# Editing a minibinder against endoribonuclease YoeB

The target is the bacterial endoribonuclease YoeB.

Target sequence: MKIVWDENAWDDYVWWQGQDRKILRRINALIQDIARNGNEGIGKPEPLKHGFQGYWSRRINDEHRLVYRTTGDEIRVAQCRYHYGR

Starting binder sequence: MAKKKPRIVYEQDPGPDGIEPTVRAFTGDADPRLIAEINEKDGRVELSPNATDDEKIVALRAFAKLYQ

In silico complex, binder last:
């Protein structure tokens, strides 16, 4: 299953690599869980609405969310820093 | 009319340690073009001859953040 990072999501992901590798490892674990279990699993998966329909959220920690969607063989990541769309 | 701003996406494959080190930058949307590729382990970059200068700059800046 391929991982496709939106431009902003890639910026977030690379930012974590320079700031906090525990967060980076959490993000990687969430992605692997999505690949295995889809929209069920760790991080309290929640479907999103309002312009993010088809997207889901998983908790990285209290402050940060992984926002993604799955289509066929792809996990498309929209962001992995802060809360979605705000 | 929808505002058409080319978005760049970054693609990776899964690997034994979670994610493979090769990252490929593509233009988004219906006819994606390769812009650039980096191997995260050695920093080797290849640029597509079909990418515009602006696309190359954005991708190279995104890749450079891996090394600060």
């Amino acid at each position: 299953m391929k991982i496709v990072w939106d431009e902003n999501a890639w910026d977030d992901y690379v930012w974590w690599q320079g700031q906090d590798r525990k967060i980076l490892r959490r993000i990687n674990a969430l992605i692997q869980d999505i690949a295995r279990n889809g929209n069920e699993g760790i991080g309290k998966p929640e479907p999103l609405k309002h312009g993010f329909q088809g997207y889901w959220s998983r908790r990285i920690n209290d402050e940060h969310r992984l926002v993604y969607r799955t289509t066929g063989d792809e996990i498309r990541v929209a962001q992995c820093r802060y809360h979605y769309g705000r | 009319m929808a505002k058409k701003k080319p978005r760049i996406v970054y693609e990776q494959d899964p690997g034994p340690d979670g994610i493979e080190p090769t990252v490929r930058a593509f233009t988004g949307d219906a006819d994606p073009r390769l812009i650039a590729e980096i191997n995260e382990k050695d920093g080797r970059v290849e640029l597509s001859p079909n990418a515009t200068d602006d696309e190359k700059i954005v991708a190279l800046r995104a890749f450079a953040k891996l090394y600060q």

Every structure and binding outcome here comes from computation, and none has been measured.

## I to L at position 19

Binder I19, in a loop, rests against target I3. Scoring of the leucine candidate places its predicted binding level with that of the parent, the best design so far, which is retained. L19 reaches target W5 and Y13 instead, while binder D13 loses its salt bridge to target K2. These changes may offset each other.

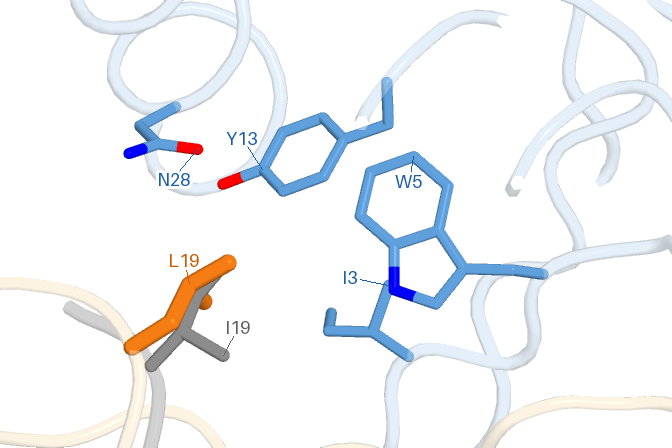
I to L at position 19, with the old side chain gray, the new one orange, and target I3, W5, Y13 and N28 blue. The close-ups each come from a single predicted structure, whose polar contacts are dashed; the text follows the consensus of the predictions, so the two can differ.

## R to K at position 7

Binder loop residue R7 forms a salt bridge with target D6. Lysine here is predicted to be neutral for binding, and the parent stays. K7 only grazes D6, which suggests that the bridge contributes little.

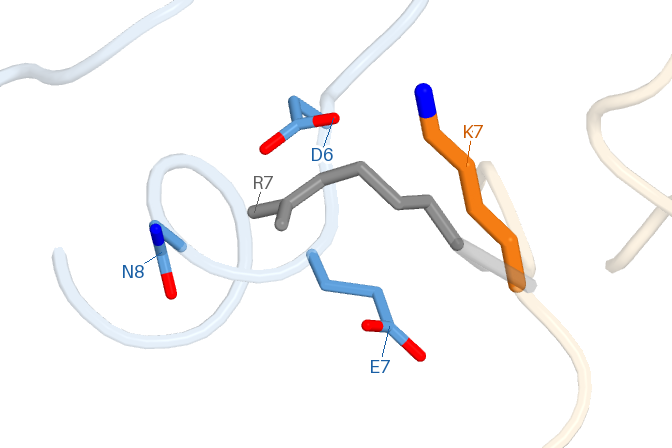
R to K at position 7, beside target D6, E7 and N8.

## D to G at position 13

D13, in the binder's first strand, pairs its charge with target K2. In the glycine candidate, modelled recognition is poorer than in the parent, so D13 stays. No reliable pose emerges. Glycine removes the bridge, but it also frees the backbone, which may unsettle the strand.

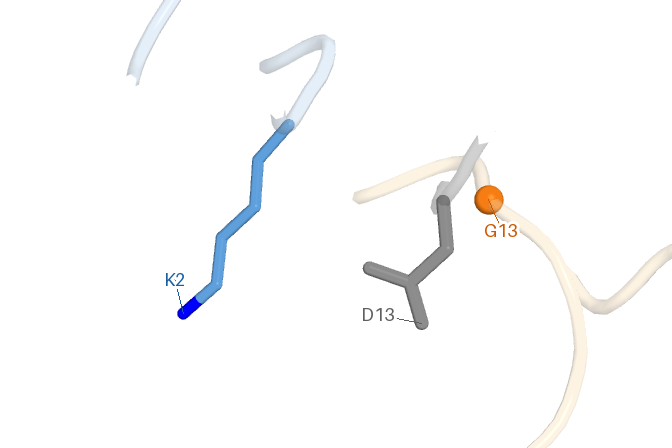
D to G at position 13, with target K2.

## K to E at position 65

K65, on the binder's helix, makes a salt bridge with target D11. Scored against the parent, the glutamate candidate is expected to bind worse and is dropped. Its placement is uncertain, but exchanging an attractive pair for two neighbouring acids probably introduces repulsion.

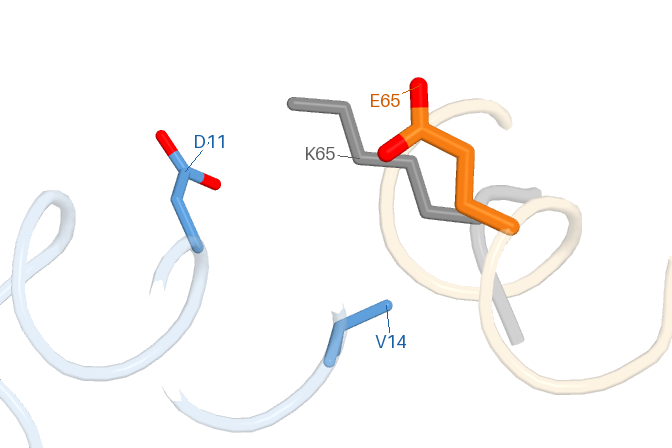
K to E at position 65, near target D11 and V14.

## L to K at position 66

Binder L66, also helical, lies against target V14. Scoring places the lysine candidate below the parent in predicted binding, and leucine remains. The complex cannot be modelled confidently. A charged group is probably costly to shield from water beside a nonpolar valine.

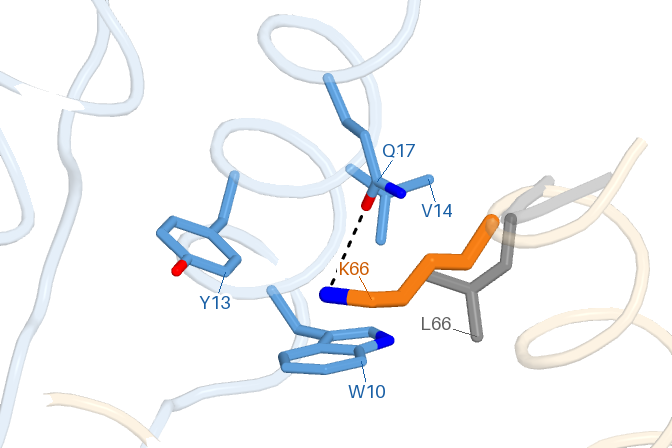
L to K at position 66, with target W10, Y13, V14 and Q17.

## Y to R at position 10

Y10, in the binder's first strand, shares a backbone hydrogen bond with target W5 and nestles against target W5 and W10. Arginine is predicted to be detrimental to binding and is not kept. No dependable pose results, though the tryptophans plausibly prefer an uncharged neighbour.

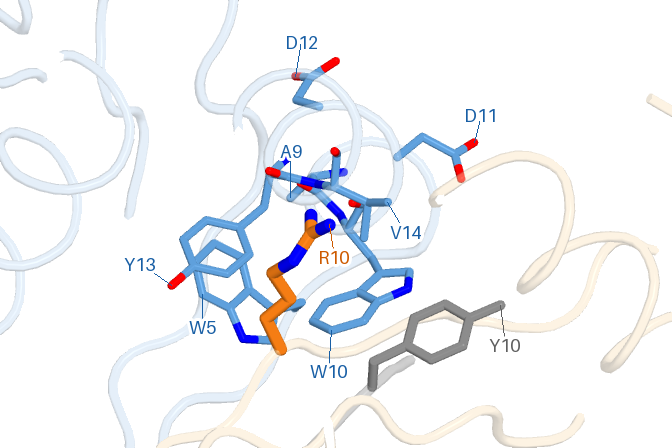
Y to R at position 10, laid onto the earlier design's pose, with target residues including W5 and W10.

## L to H at position 66

This edit replaces the binder leucine that touches target V14 with a polar ring. Computed recognition is poorer than in the parent, which stands. The candidate has no trustworthy pose, but histidine and lysine together suggest that this site favors a hydrophobic side chain.

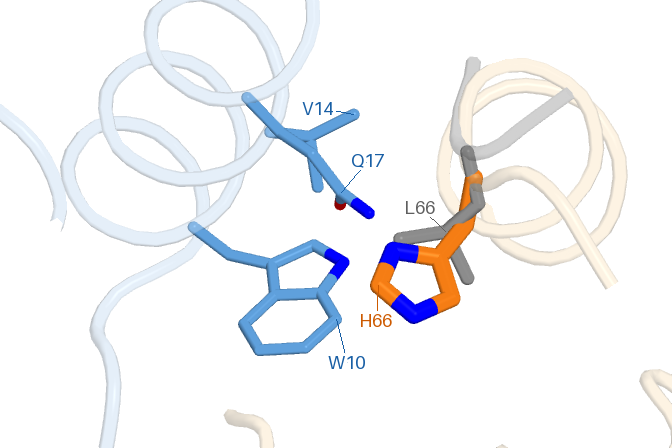
L to H at position 66, near target W10, V14 and Q17.

## P to L at position 14

Binder P14, in the loop after the first strand, touches target M1. Scored against the parent, the leucine candidate is predicted to bind far better, and it becomes the parent. L14 forms a backbone hydrogen bond with target M1 and fits against both M1 and I3. Proline lacks an amide hydrogen and restricts the backbone, so leucine probably lets the strand pairing extend while adding nonpolar contact.

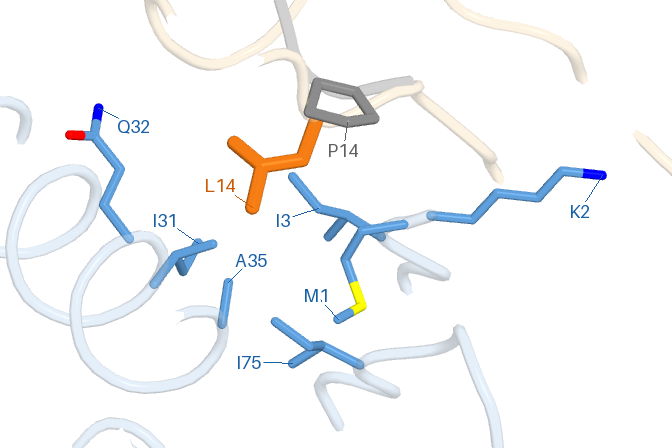
P to L at position 14, with target residues including M1, K2 and I3.

## E to I at position 11

Binder strand residue E11 lies along target K2 and forms a salt bridge with it, but also sits near the like-charged target E74. Scoring puts isoleucine level with the parent in predicted binding, so glutamate stays. I11 contacts target K2 and V4, and binder L14 reaches target Q32. Added packing and relief from repulsion may repay the lost bridge.

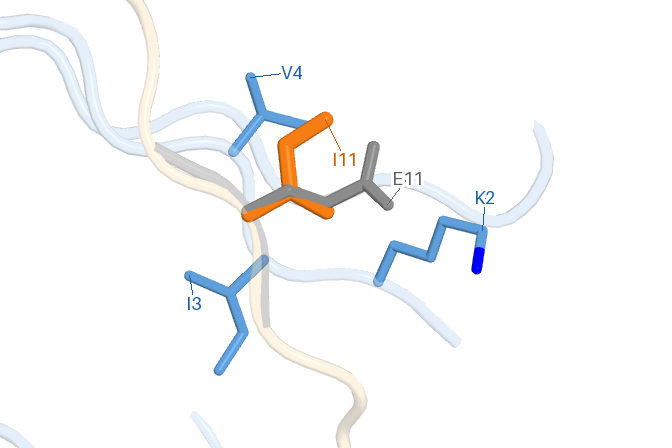
E to I at position 11, beside target K2, I3 and V4.

## R to Y at position 7

Here tyrosine replaces the binder arginine that bridges to target D6. The edit is predicted to be neutral for binding and is not adopted. Y7 hydrogen-bonds to D6 and leans on target D6 and E7, apparently an even trade for the charge pair.

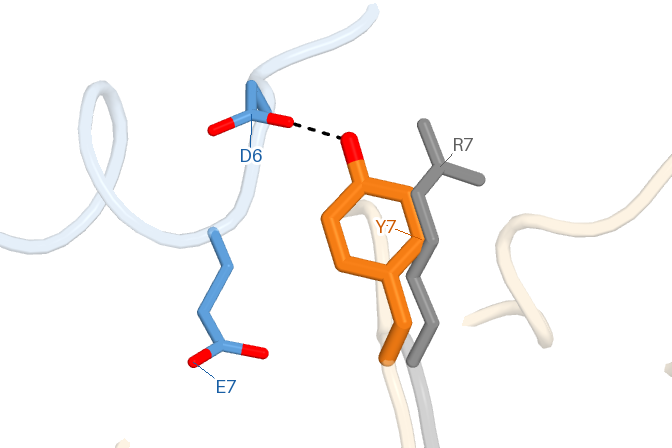
R to Y at position 7, with target D6 and E7.

## Q to F at position 12

Binder strand residue Q12 pairs its backbone with target I3 and hydrogen-bonds to target W5. In the phenylalanine candidate, modelled recognition is poorer than in the parent, so glutamine remains. F12 keeps the backbone bond and touches target I3, W5, W10 and Y13. However, the hydrogen bond to W5 disappears and, among other shifts, binder Y10 and L14 lose their packing against target W5 and M1 respectively. The ring may crowd its neighbours.

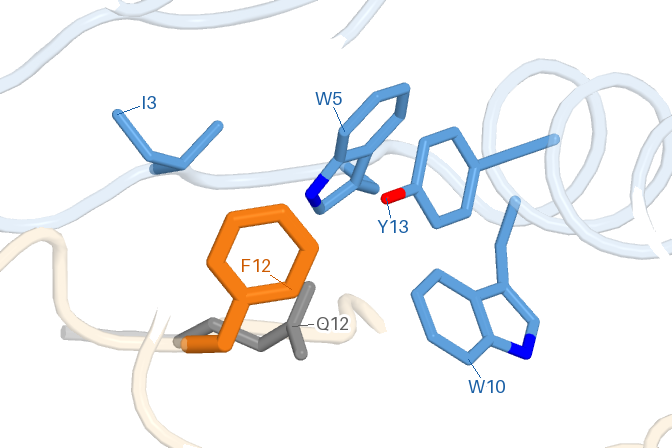
Q to F at position 12, among target I3, W5, W10 and Y13.

## L to Y at position 14

Binder L14 bonds to the backbone of target M1 and covers M1 and I3. Against the parent, the tyrosine candidate's predicted binding is judged worse, and leucine stays. Y14 preserves those contacts and adds target Q32 and A35. Packing rearranges elsewhere, with binder I19 leaving target N28 and binder L66 leaving target V14. The larger ring may shift the binder's seating.

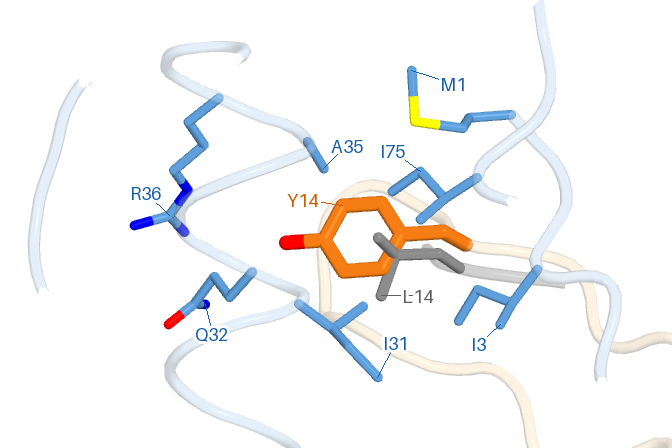
L to Y at position 14, with target residues including M1, I3, Q32 and A35.

## G to D at position 28

Binder loop residue G28 has no consistent contact with the target. Scoring places aspartate above the parent in predicted binding, and the edit is carried forward. D28 forms a salt bridge with target R76, and the backbone of binder A62 gains a hydrogen bond to target W10. These gains probably outweigh the lost contacts of binder R7 with target D6 and binder I19 with target N28.

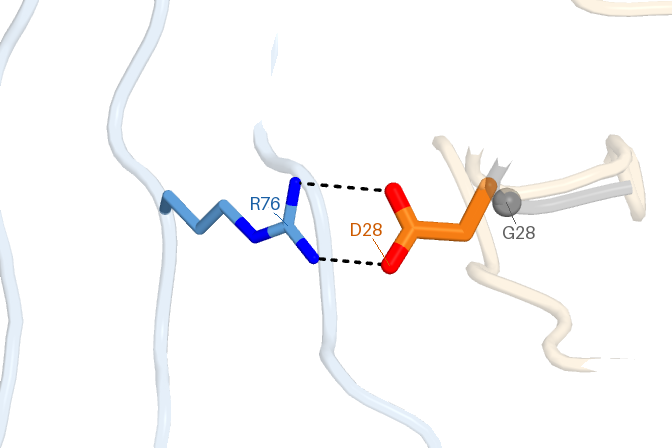
G to D at position 28, with target R76.

## D to N at position 13

In the new parent, binder D13 still bridges to target K2. Asparagine is predicted to be neutral for binding, leaving the parent unchanged. N13 only brushes target M1 and K2, so the charge appears dispensable.

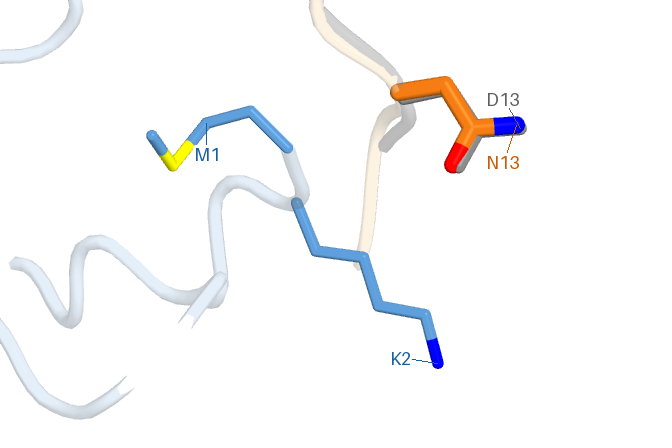
D to N at position 13, beside target M1 and K2.

## D to S at position 13

Serine puts a small hydroxyl in place of the binder acid paired with target K2. Computed recognition is about equal to that of the parent, which is retained. S13 scarcely meets target M1, while binder L14 gains contact with target Q32. Even a short side chain seems sufficient here.

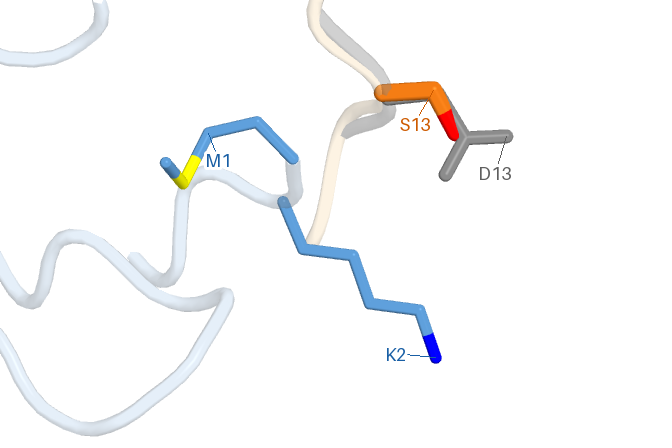
D to S at position 13, near target M1 and K2.

## D to Q at position 13

Glutamine replaces the same binder partner of target K2 with a longer, neutral amide. Its predicted binding is judged equivalent to the parent's, and aspartate stays. Q13 makes only glancing contact with target M1 and K2. Binder L14 reaches target Q32, and binder E11 no longer sits near target E74. Glycine's earlier cost thus probably reflects flexibility more than lost charge, although its parent differs.

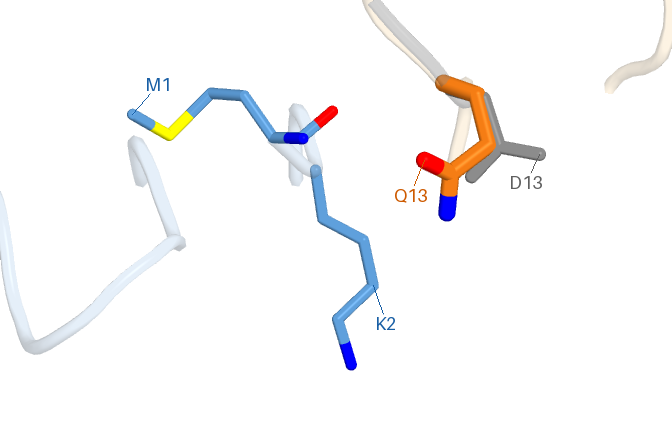
D to Q at position 13, with target M1 and K2.

## Y to R at position 10, alongside L14 and D28

Binder Y10 now touches target W5, E7 and W10, keeping its backbone bond to W5. Scoring places arginine below the parent in predicted binding, and it is set aside. R10 retains the bond and both tryptophan contacts, but not E7. Despite some new packing elsewhere, binder A62 and L66 lose their contacts with target W10, and binder D13 loses its bridge. A charge probably fits this aromatic patch poorly.

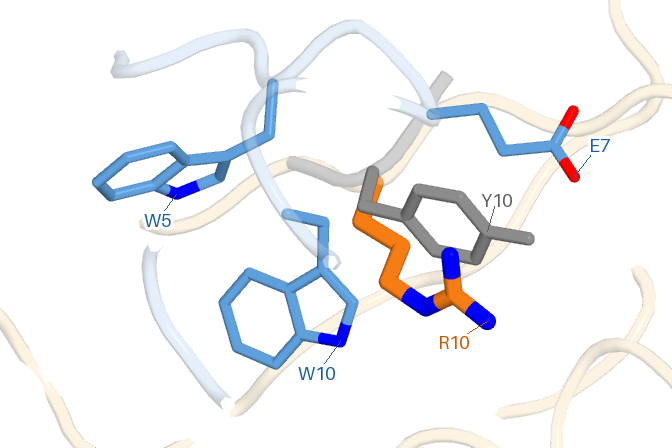
Y to R at position 10, beside target W5, E7 and W10.

## Y to L at position 10

Leucine replaces the same binder tyrosine against target W5, E7 and W10. The edit is predicted to be highly beneficial for binding and is kept. L10 preserves the backbone bond and both tryptophan contacts, while binder I8 now rests against target E7 and makes a backbone hydrogen bond to it. A compact hydrophobic side chain may let the strand settle closer.

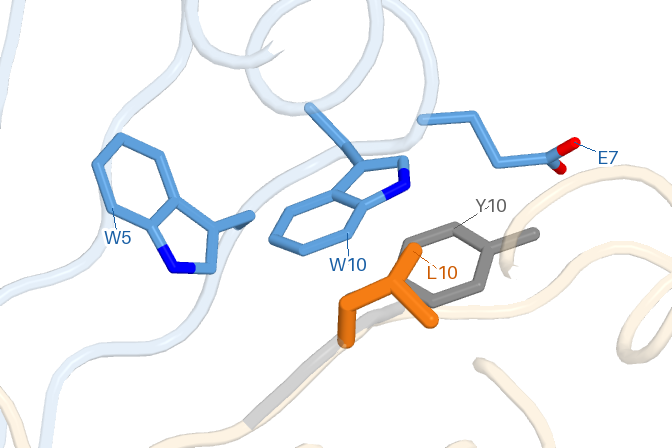
Y to L at position 10, beside target W5, E7 and W10.

## The resulting binder

The best design combines P to L at position 14, G to D at position 28 and Y to L at position 10. It is predicted to bind far better than the start, with a confidently modelled interface.

Final binder sequence: MAKKKPRIVLEQDLGPDGIEPTVRAFTDDADPRLIAEINEKDGRVELSPNATDDEKIVALRAFAKLYQ

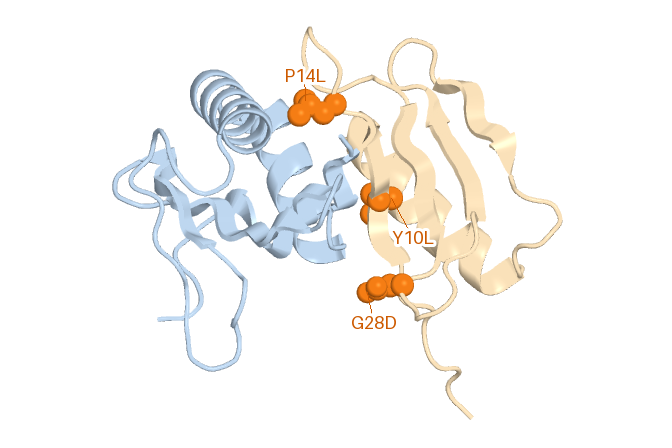
The whole final complex, with the target pale blue, the binder pale orange and side chains that differ from the start as orange spheres.

## What YoeB wants from a binder

The predictions favor a binder backbone that pairs with target W5, I3 and M1 through positions 10, 12 and 14. Leucine suits positions 10 and 14, with a hydrogen-bonding glutamine between them. Around this core, they favor an acid at 28 for target R76, a base at 65 for target D11, and a hydrophobic residue at 66 for target W10 and V14.

Binder positions 7, 11, 13 and 19 tolerate some variation. The predictions disfavor arginine at 10, phenylalanine at 12, glycine at 13, proline or tyrosine at 14, an acid at 65, and polar or charged residues at 66.